User: The target is a KTSC domain-containing protein from Kelleziovirus: MQQAETTRFQRVDGTFGETVEYSTKTGNILAYVDYSKDGASASCTVFTPWKGTSRYYGPRPAAKAEGIVKRHLTTENYSTGEGE

The starting antibody Fv, with heavy (HC) and light (LC) chains each numbered sequentially, is: VH: QVQLQQSDAELVKPGASVKISCKASGYTFTDYAIHWVKQKPEQGLEWIGYIDPKDGETKYNEKFKGKATLTADKSSSTAYMQLNSLTSEDSAVYFCKMYKISYWGQGTTLTVSS VL: DIVMTQSQKFMSTSLGNRVSVTCKASQNIKRLLAWFQQKPGQSPKTLIYSAKNRASGVPDRFTGSGSGTDFTLTINNVQSEDLAEYFCQQIYSLPNTFGGGTKLEIK

Co-folded model of the target and the binder:
Amino acid sequence: MQQAETTRFQRVDGTFGETVEYSTKTGNILAYVDYSKDGASASCTVFTPWKGTSRYYGPRPAAKAEGIVKRHLTTENYSTGEGE
Amino acid sequence: QVQLQQSDAELVKPGASVKISCKASGYTFTDYAIHWVKQKPEQGLEWIGYIDPKDGETKYNEKFKGKATLTADKSSSTAYMQLNSLTSEDSAVYFCKMYKISYWGQGTTLTVSS
Amino acid sequence: DIVMTQSQKFMSTSLGNRVSVTCKASQNIKRLLAWFQQKPGQSPKTLIYSAKNRASGVPDRFTGSGSGTDFTLTINNVQSEDLAEYFCQQIYSLPNTFGGGTKLEIK
């Protein structure tokens, strides 16, 4: 069911917080969580690889953004849009 | 082997409509969206829209709303694009592509001439 | 709409050389960038997805790099069959816009 891997990035100049990428081992991108500098809030973007589409959710408490991504990652609507 | 086979070239008069087909084989048709792309010489590639064959959901580039209508027939594994009120600006090569890497149709040339 | 810019319309090189095709997005698109090859008279073919992942069957002399706004397709050891036009496309948001293309000539 869950096939996502997590990669963390710190933004180059330190002006913004971390970005967390969720992707498959074959390189399909499933989601991003973009944290504020203090980590208290985040925005997120989720991707539907088999459609080639995305949805953006603006800034909100970090736990809410994380919940949106977790729901997206656990649903079957992204099932096998693996690259290849 | 995945294949997207498009219908033959069309020569039509201004004001007419045309329906271009894209027959899919080699995979489960309802698993992936079909995207449509327009290519004109000197103007490059433009994304038209997609259809999800599973439920018929469509999204269109605003530029093509009213011009293009996307449909799909699950029983024949075929996606269609109808272009209405044709003008010379619609003369182009049109591609279907399945959302998965490396699978484009061969293209359908549309020539709109009076 | 996100504007994708390929500033090099034409490039010329010799067999065996290395070339780099660039693509710039008008806003951060993370890694949601694909590269396509279109040979004369043919439909496009996907080379790279997610900025750096090679599509199945693509020779490893093609590599993609970059993230955010600046992306590069590098072709090492250029072969005669690499005569083509190369396009980038962002799939970060709809409409999924393309770059204007870069035509590669082989001397």
């Amino acid at each position: 069911m869950q096939q996502a891997e997590t990669t963390r990035f710190q933004r180059v100049d330190g002006t913004f917080g971390e970005t967390v990428e969720y992707s498959t081992k074959t390189g399909n991108i499933l989601a991003y969580v973009d944290y504020s500098k203090d980590g208290a809030s985040a925005s997120c973007t989720v991707f539907t690889p088999w459609k080639g589409t995305s949805r953006y959710y603006g800034p909100r408490p970090a736990a809410k953004a994380e919940g949106i991504v977790k729901r997206h990652l656990t649903t079957e609507n992204y099932s096998t849009g693996e690259g290849e | 082997q995945v294949q997207l086979q498009q219908s033959d070239a069309e020569l039509v008069k201004p004001g007419a409509s045309v329906k271009i087909s894209c027959k899919a084989s080699g995979y489960t048709f309802t698993d992936y969206a079909i995207h449509w792309v327009k290519q004109k010489p000197e103007q490059g590639l433009e994304w038209i829209g997609y259809i999800d064959p599973k439920d018929g959901e469509t999204k269109y580039n605003e530029k093509f709303k009213g011009k293009a209508t996307l449909t799909a027939d699950k029983s024949s594994s075929t996606a269609y694009m109808q272009l209405n009120s044709l003008t010379s600006e619609d003369s182009a090569v049109y591609f279907c592509k399945m959302y998965k890497i490396s699978y484009w149709g061969q293209g359908t040339t549309l020539t709109v001439s009076s | 709409d996100i504007v994708m810019t390929q500033s090099q319309k034409f490039m010329s090189t010799s067999l065996g050389n290395r070339v780099s095709v660039t693509c710039k997005a008008s806003q951060n698109i993370k890694r949601l960038l694909a590269w396509f090859q279109q040979k004369p008279g043919q439909s496009p073919k996907t080379l790279i997805y997610s900025a750096k992942n090679r599509a199945s069957g693509v020779p490893d002399r093609f590599t993609g790099s970059g993230s955010g706004t600046d992306f590069t397709l590098t072709i090492n050891n250029v072969q005669s069959e690499d005569l083509a036009e190369y396009f980038c496309q962002q799939i970060y948001s709809l409409p999924n816009t393309f770059g204007g293309g870069t035509k590669l000539e082989i001397k």

Model: All structures and binding changes here are computed predictions for each variant, not measurements.

User: Would a design with glycine in place of HC Glu57 and isoleucine in place of LC Tyr92 bind less well than the starting antibody?

Model: Yes, it is predicted to bind far less well. HC Glu57 forms a salt bridge with target Lys51, while LC Tyr92 rests against target Phe47 and hydrogen-bonds through its backbone to target Ser54. The mutations remove a charge and an aromatic ring. Either could matter, but the variant cannot be placed reliably on the target.

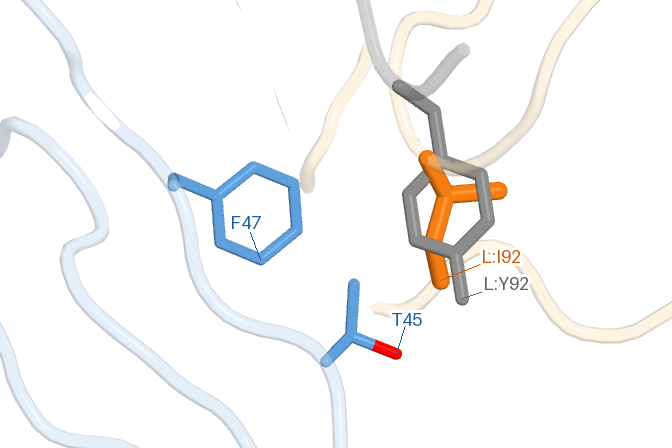
Isoleucine (orange) in place of LC Tyr92 (gray), with target Thr45 and Phe47 in blue. Each close-up shows one of several predicted models, with close polar atoms joined by dashes; the discussion ignores those that don't recur across predictions.

User: With valine in place of HC Tyr32 and tryptophan in place of LC Leu32, does the design retain less affinity?

Model: Yes, its predicted affinity is far lower. Originally, HC Tyr32 lies against target Trp50, and LC Leu32 nestles among target Ile29, Tyr32 and Phe47. Tryptophan may overfill that hydrophobic patch, or valine may cover Trp50 poorly; the new structure is too uncertain to tell.

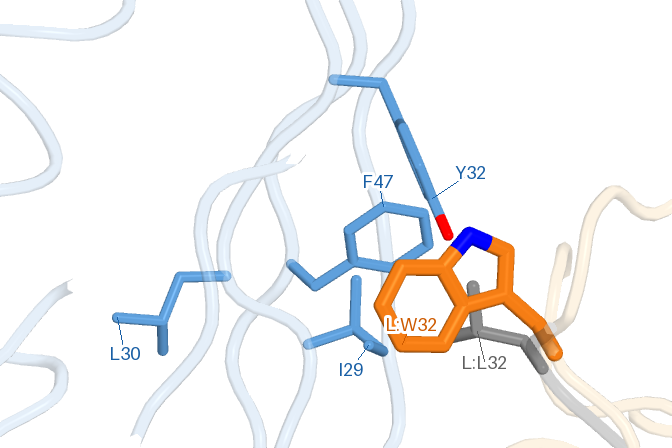
Tryptophan in place of LC Leu32, overlaid on the earlier pose, with target Ile29, Tyr32 and Phe47.

User: Do glutamate in place of HC Asp31 and valine in place of LC Tyr92 tighten or loosen the modelled complex?

Model: They loosen it greatly. HC residue 31 only grazes the target either way. LC Val92 keeps the contact with target Phe47 and the backbone bond to Ser54, so the contacts leave the drop unexplained. Perhaps a small branched side chain substitutes poorly for a ring.

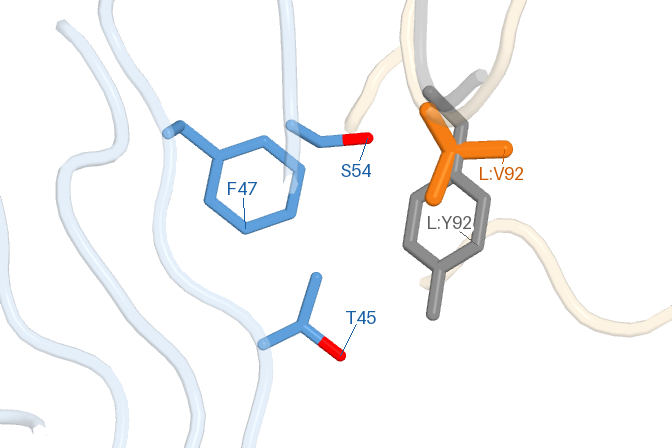
Valine in place of LC Tyr92, with target Thr45, Phe47 and Ser54.

User: Would arginine in place of HC Tyr99 and aspartate in place of LC Ser50 make the binder better?

Model: Probably not; it looks far worse. In CDR-H3, Tyr99 spans the target loop from Pro49 to Gly52, whereas arginine meets only Trp50. LC Asp50 loses serine's hydrogen bond to the target Gly27 backbone, and neighbouring LC Tyr49 lets go of target Thr26 and Gly27.

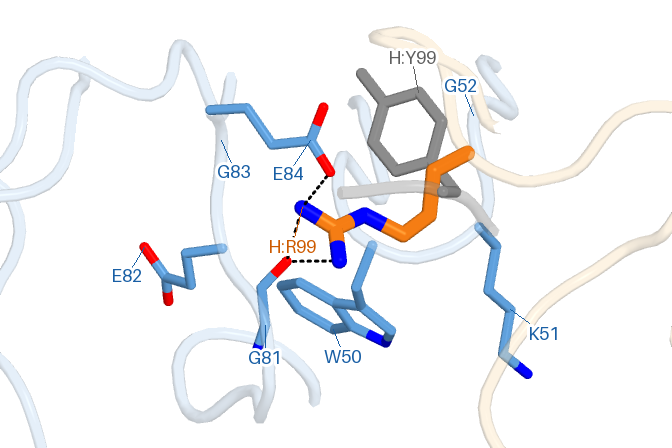
Arginine in place of HC Tyr99, with target Trp50 to Gly52 and Gly81 to Glu84.

User: Would a design with threonine in place of LC Ser50 and glycine in place of LC Ser93 bind less well?

Model: Yes, weaker binding is expected. Threonine keeps the bond to target Gly27 but loses the packing against Ile29, and LC Tyr49 no longer rests on target Thr26 and Gly27. LC residue 93 still just brushes target Ser54, though glycine might make CDR-L3 floppier. The starting antibody remains the best design so far.

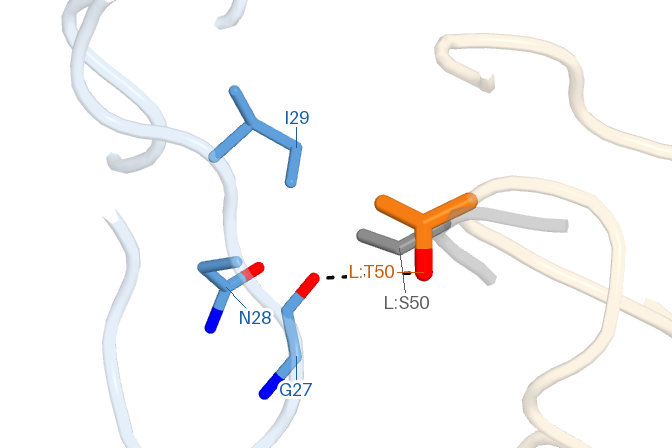
Threonine in place of LC Ser50, with target Gly27, Asn28 and Ile29.

User: With phenylalanine in place of HC Tyr32 and tyrosine in place of LC Lys30, does the design retain less affinity?

Model: No, it is predicted to hold more, and both mutations carry forward. In CDR-L1, Tyr30 lies against target Tyr32 as lysine does, but trades the salt bridge with target Asp34 for a hydrogen bond. A ring with a hydroxyl plausibly suits this aromatic and acidic pair. HC Phe32 stays on target Trp50, now joined by HC Asp52, so either mutation could be responsible.

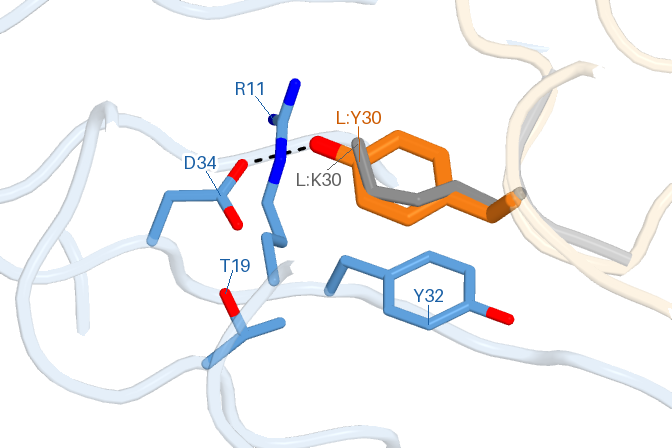
Tyrosine in place of LC Lys30, with target Arg11, Thr19, Tyr32 and Asp34.

User: Do phenylalanines in place of HC Tyr99 and LC Leu32 tighten or loosen that modelled complex?

Model: They loosen it sharply, leaving no trustworthy binding arrangement. Beforehand, HC Tyr99 covers target Trp50 to Gly52, and LC Leu32 fits against target Ile29, Tyr32 and Phe47. Enlarging that leucine again accompanies a large loss, which suggests crowding, although the missing tyrosine hydroxyl could contribute.

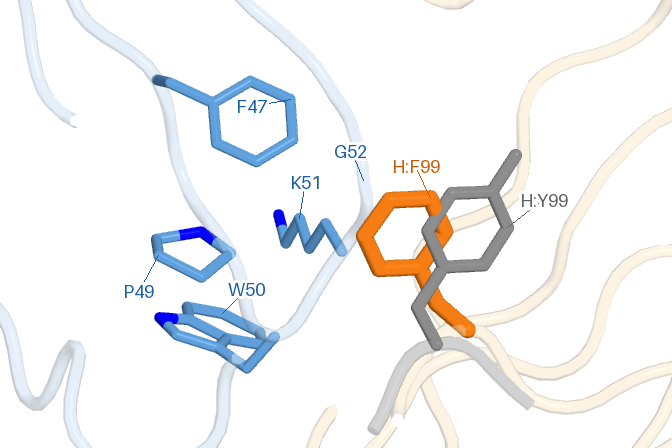
Phenylalanine in place of HC Tyr99, with target Phe47 and Pro49 to Gly52.

User: Would valine in place of HC Ser102 and serine in place of LC Tyr30 make the binder better?

Model: Probably not; it looks much worse. LC Ser30 hydrogen-bonds to target Tyr32 but gives up the ring packing and the bond to target Asp34, and the antibody shifts. HC residue 102 makes no lasting contact in either form, so the lost tyrosine seems the likelier cause.

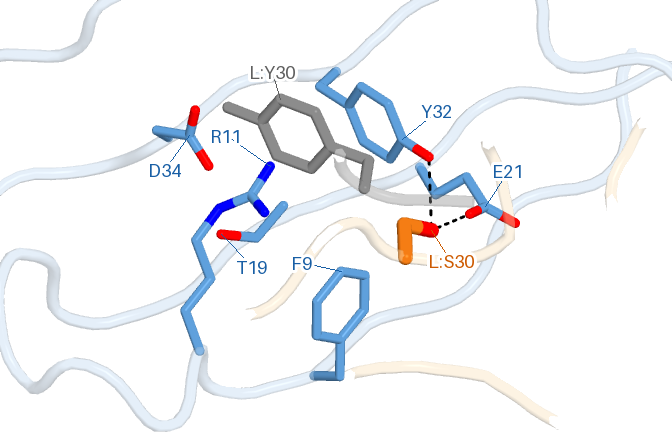
Serine in place of LC Tyr30, with target residues including Tyr32 and Asp34.

User: Would a design with serine in place of HC Tyr99 bind less well than the best design so far?

Model: No, it is predicted to bind about as well. Serine still touches target Lys51 and adds a hydrogen bond to the Trp50 backbone, perhaps offsetting the lost packing against Trp50 and Gly52. The ring appears dispensable, but without a gain, tyrosine stays.

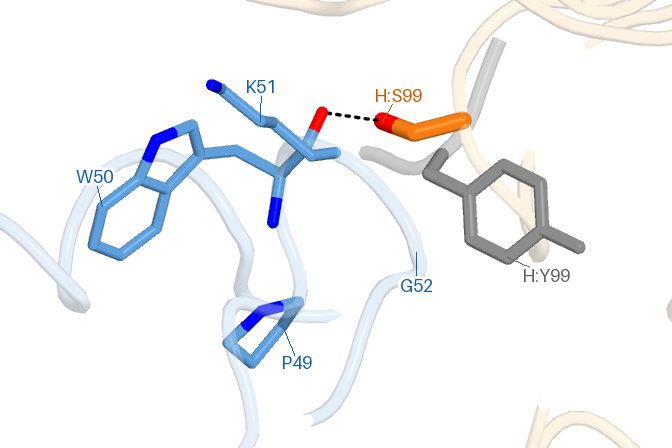
Serine in place of HC Tyr99, with target Pro49 to Gly52.

User: With arginine in place of HC Tyr50 and threonine in place of LC Asn28, does the design retain less affinity?

Model: Yes, it is expected to retain less. In CDR-H2, Tyr50 leans on target Lys51 and Thr53. Arginine instead bonds to the Lys51 backbone, and its positive charge may be unwelcome beside that lysine. HC Asp52 also loses target Trp50, and HC Tyr99 loses Lys51. LC residue 28 merely skims target Arg11 either way.

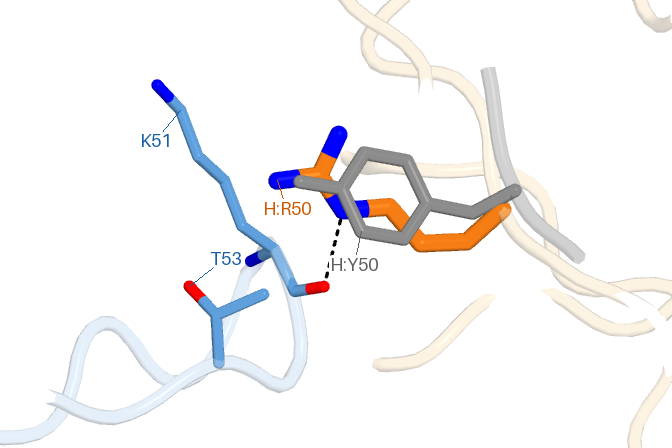
Arginine in place of HC Tyr50, with target Lys51 and Thr53.

User: Do arginine in place of LC Tyr30 and tyrosine in place of LC Arg31 tighten or loosen the modelled complex?

Model: They loosen it severely, and the new contacts cannot be read with confidence. In the best design so far, LC Tyr30 engages target Tyr32 and Asp34, while LC Arg31 forms a salt bridge with target Glu21. The swap probably separates both side chains from their partners.

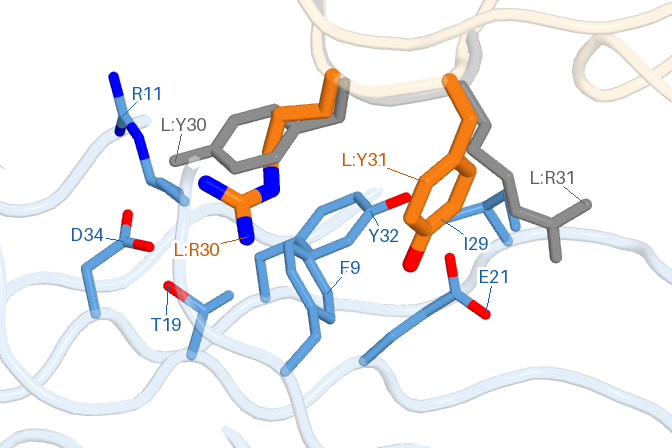
Arginine in place of LC Tyr30 and tyrosine in place of LC Arg31, overlaid on the earlier pose, with target Glu21, Tyr32 and Asp34.

User: Would threonine in place of HC Ala33 and serine in place of LC Leu94 make the binder better?

Model: Probably not; it looks worse. In CDR-H1, Ala33 pairs backbone to backbone with target Trp50 and touches Lys51. Threonine still bonds to Trp50 but loses that pairing and the Lys51 contact, and nearby contacts rearrange. LC Ser94 loses leucine's packing against target Thr53. Either change could account for the decline.

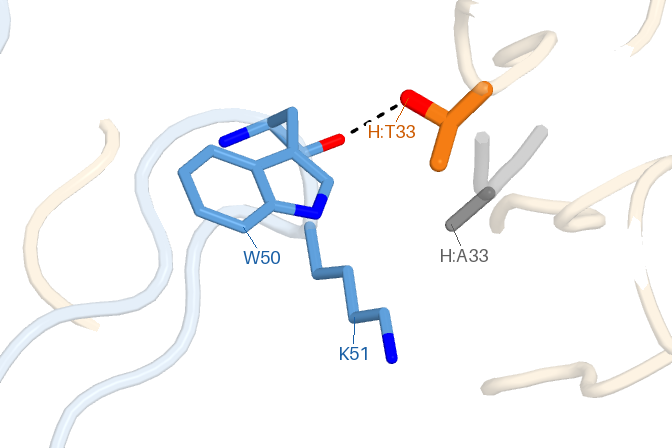
Threonine in place of HC Ala33, with target Trp50 and Lys51.

User: Would a design with proline in place of HC Lys100 bind less well?

Model: No, it is predicted to bind better, and becomes the best design so far. Lysine hardly reaches target Thr80 and Glu82, whereas proline settles against target Pro49 and Trp50. Its nonpolar ring likely suits those rings and may stiffen CDR-H3. LC Asn96 gains a bond to the target Gly52 backbone, and HC His35 switches its bond from target Lys51 to Trp50, though HC Ala33 loses its hold on both.

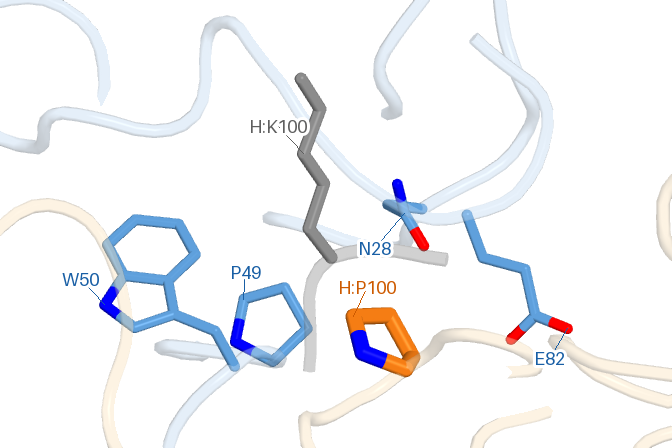
Proline in place of HC Lys100, with the earlier binder overlaid on the new pose beside target Asn28, Pro49, Trp50 and Glu82.

User: With phenylalanine in place of HC Tyr50 and tyrosine in place of LC Ser50, does the design retain less affinity?

Model: No, its predicted affinity rises, and both mutations are kept. LC Ser50 bonds to target Gly27 and touches Ile29; tyrosine lies along Gly27, Asn28 and Ile29 and bonds to the Ile29 backbone. HC Phe50 keeps target Lys51 and regains Thr53. The antibody shifts, restoring the earlier contacts of HC Ala33 and His35, while HC Tyr99 leaves target Trp50. Broader loop coverage may explain the gain, but neither mutation is tested alone.

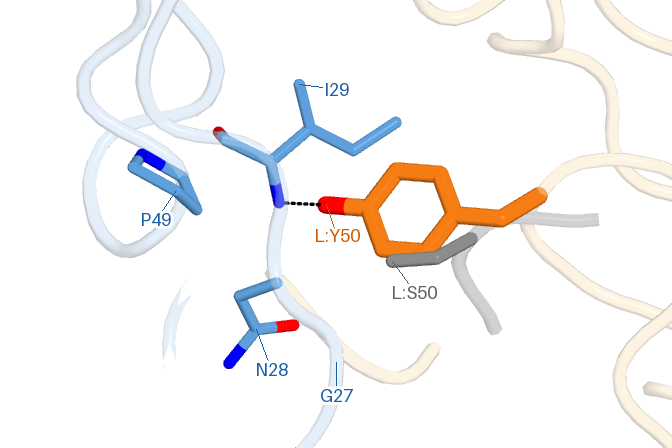
Tyrosine in place of LC Ser50, with target Gly27, Asn28, Ile29 and Pro49.

User: Does arginine in place of LC Tyr30, by itself, tighten or loosen the modelled complex?

Model: It loosens it, so tyrosine stays. Arginine still meets target Tyr32 and forms a salt bridge with Asp34, but lacks tyrosine's packing against that aspartate. LC Asn28 also loses target Arg11, and LC Tyr92 loses target Thr45. Shape seems to matter more than charge here.

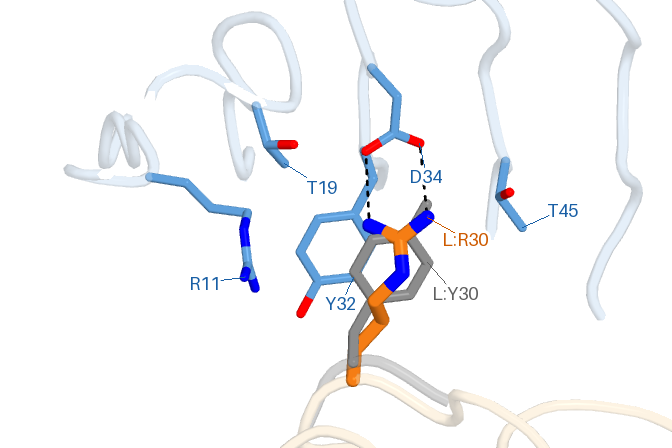
Arginine in place of LC Tyr30, with target Arg11, Tyr32, Asp34 and Thr45.

User: Which design is best overall?

Model: The one carrying HC Phe32, Phe50 and Pro100 with LC Tyr30 and Tyr50. Its interface is confidently modelled, and it is predicted to bind far better than the starting antibody: VH: QVQLQQSDAELVKPGASVKISCKASGYTFTDFAIHWVKQKPEQGLEWIGFIDPKDGETKYNEKFKGKATLTADKSSSTAYMQLNSLTSEDSAVYFCKMYPISYWGQGTTLTVSS VL: DIVMTQSQKFMSTSLGNRVSVTCKASQNIYRLLAWFQQKPGQSPKTLIYYAKNRASGVPDRFTGSGSGTDFTLTINNVQSEDLAEYFCQQIYSLPNTFGGGTKLEIK

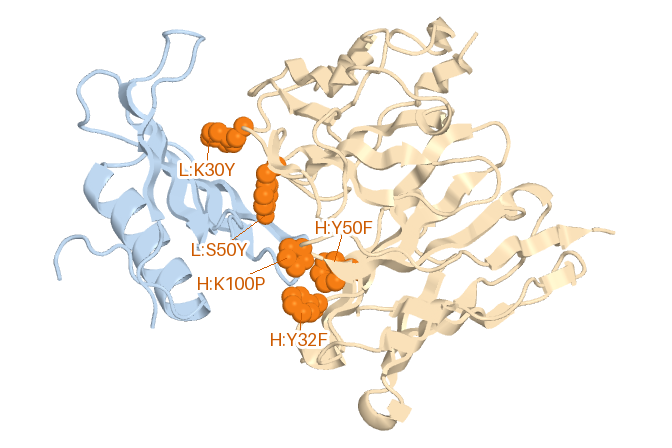
The whole final complex, with the target pale blue, the antibody pale orange and the mutated side chains as orange spheres.

User: What does this target want from a binder?

Model: The predictions favor enclosing the target loop around Trp50 and Lys51. Rings at HC 32 and 100 meet the tryptophan, while an aromatic at HC 50 and acidic HC Asp52, Asp55 and Glu57 surround the lysine. Small HC Ala33, together with His35, holds the loop's backbone, and HC 99 accepts tyrosine or serine.

On the light chain, they favor tyrosines at LC 30 for target Tyr32 and Asp34, at LC 50 for target Gly27 to Ile29, and at LC 92 for target Thr45 and Phe47. LC Arg31 pairs with target Glu21, and LC Leu32 fills the hydrophobic patch.

They disfavor arginine at LC 30. Less certainly, because these mutations come in pairs, they also disfavor serine at LC 30, aromatics at LC 32, branched aliphatics at LC 92, aspartate or threonine at LC 50, and arginine at HC 50 or 99.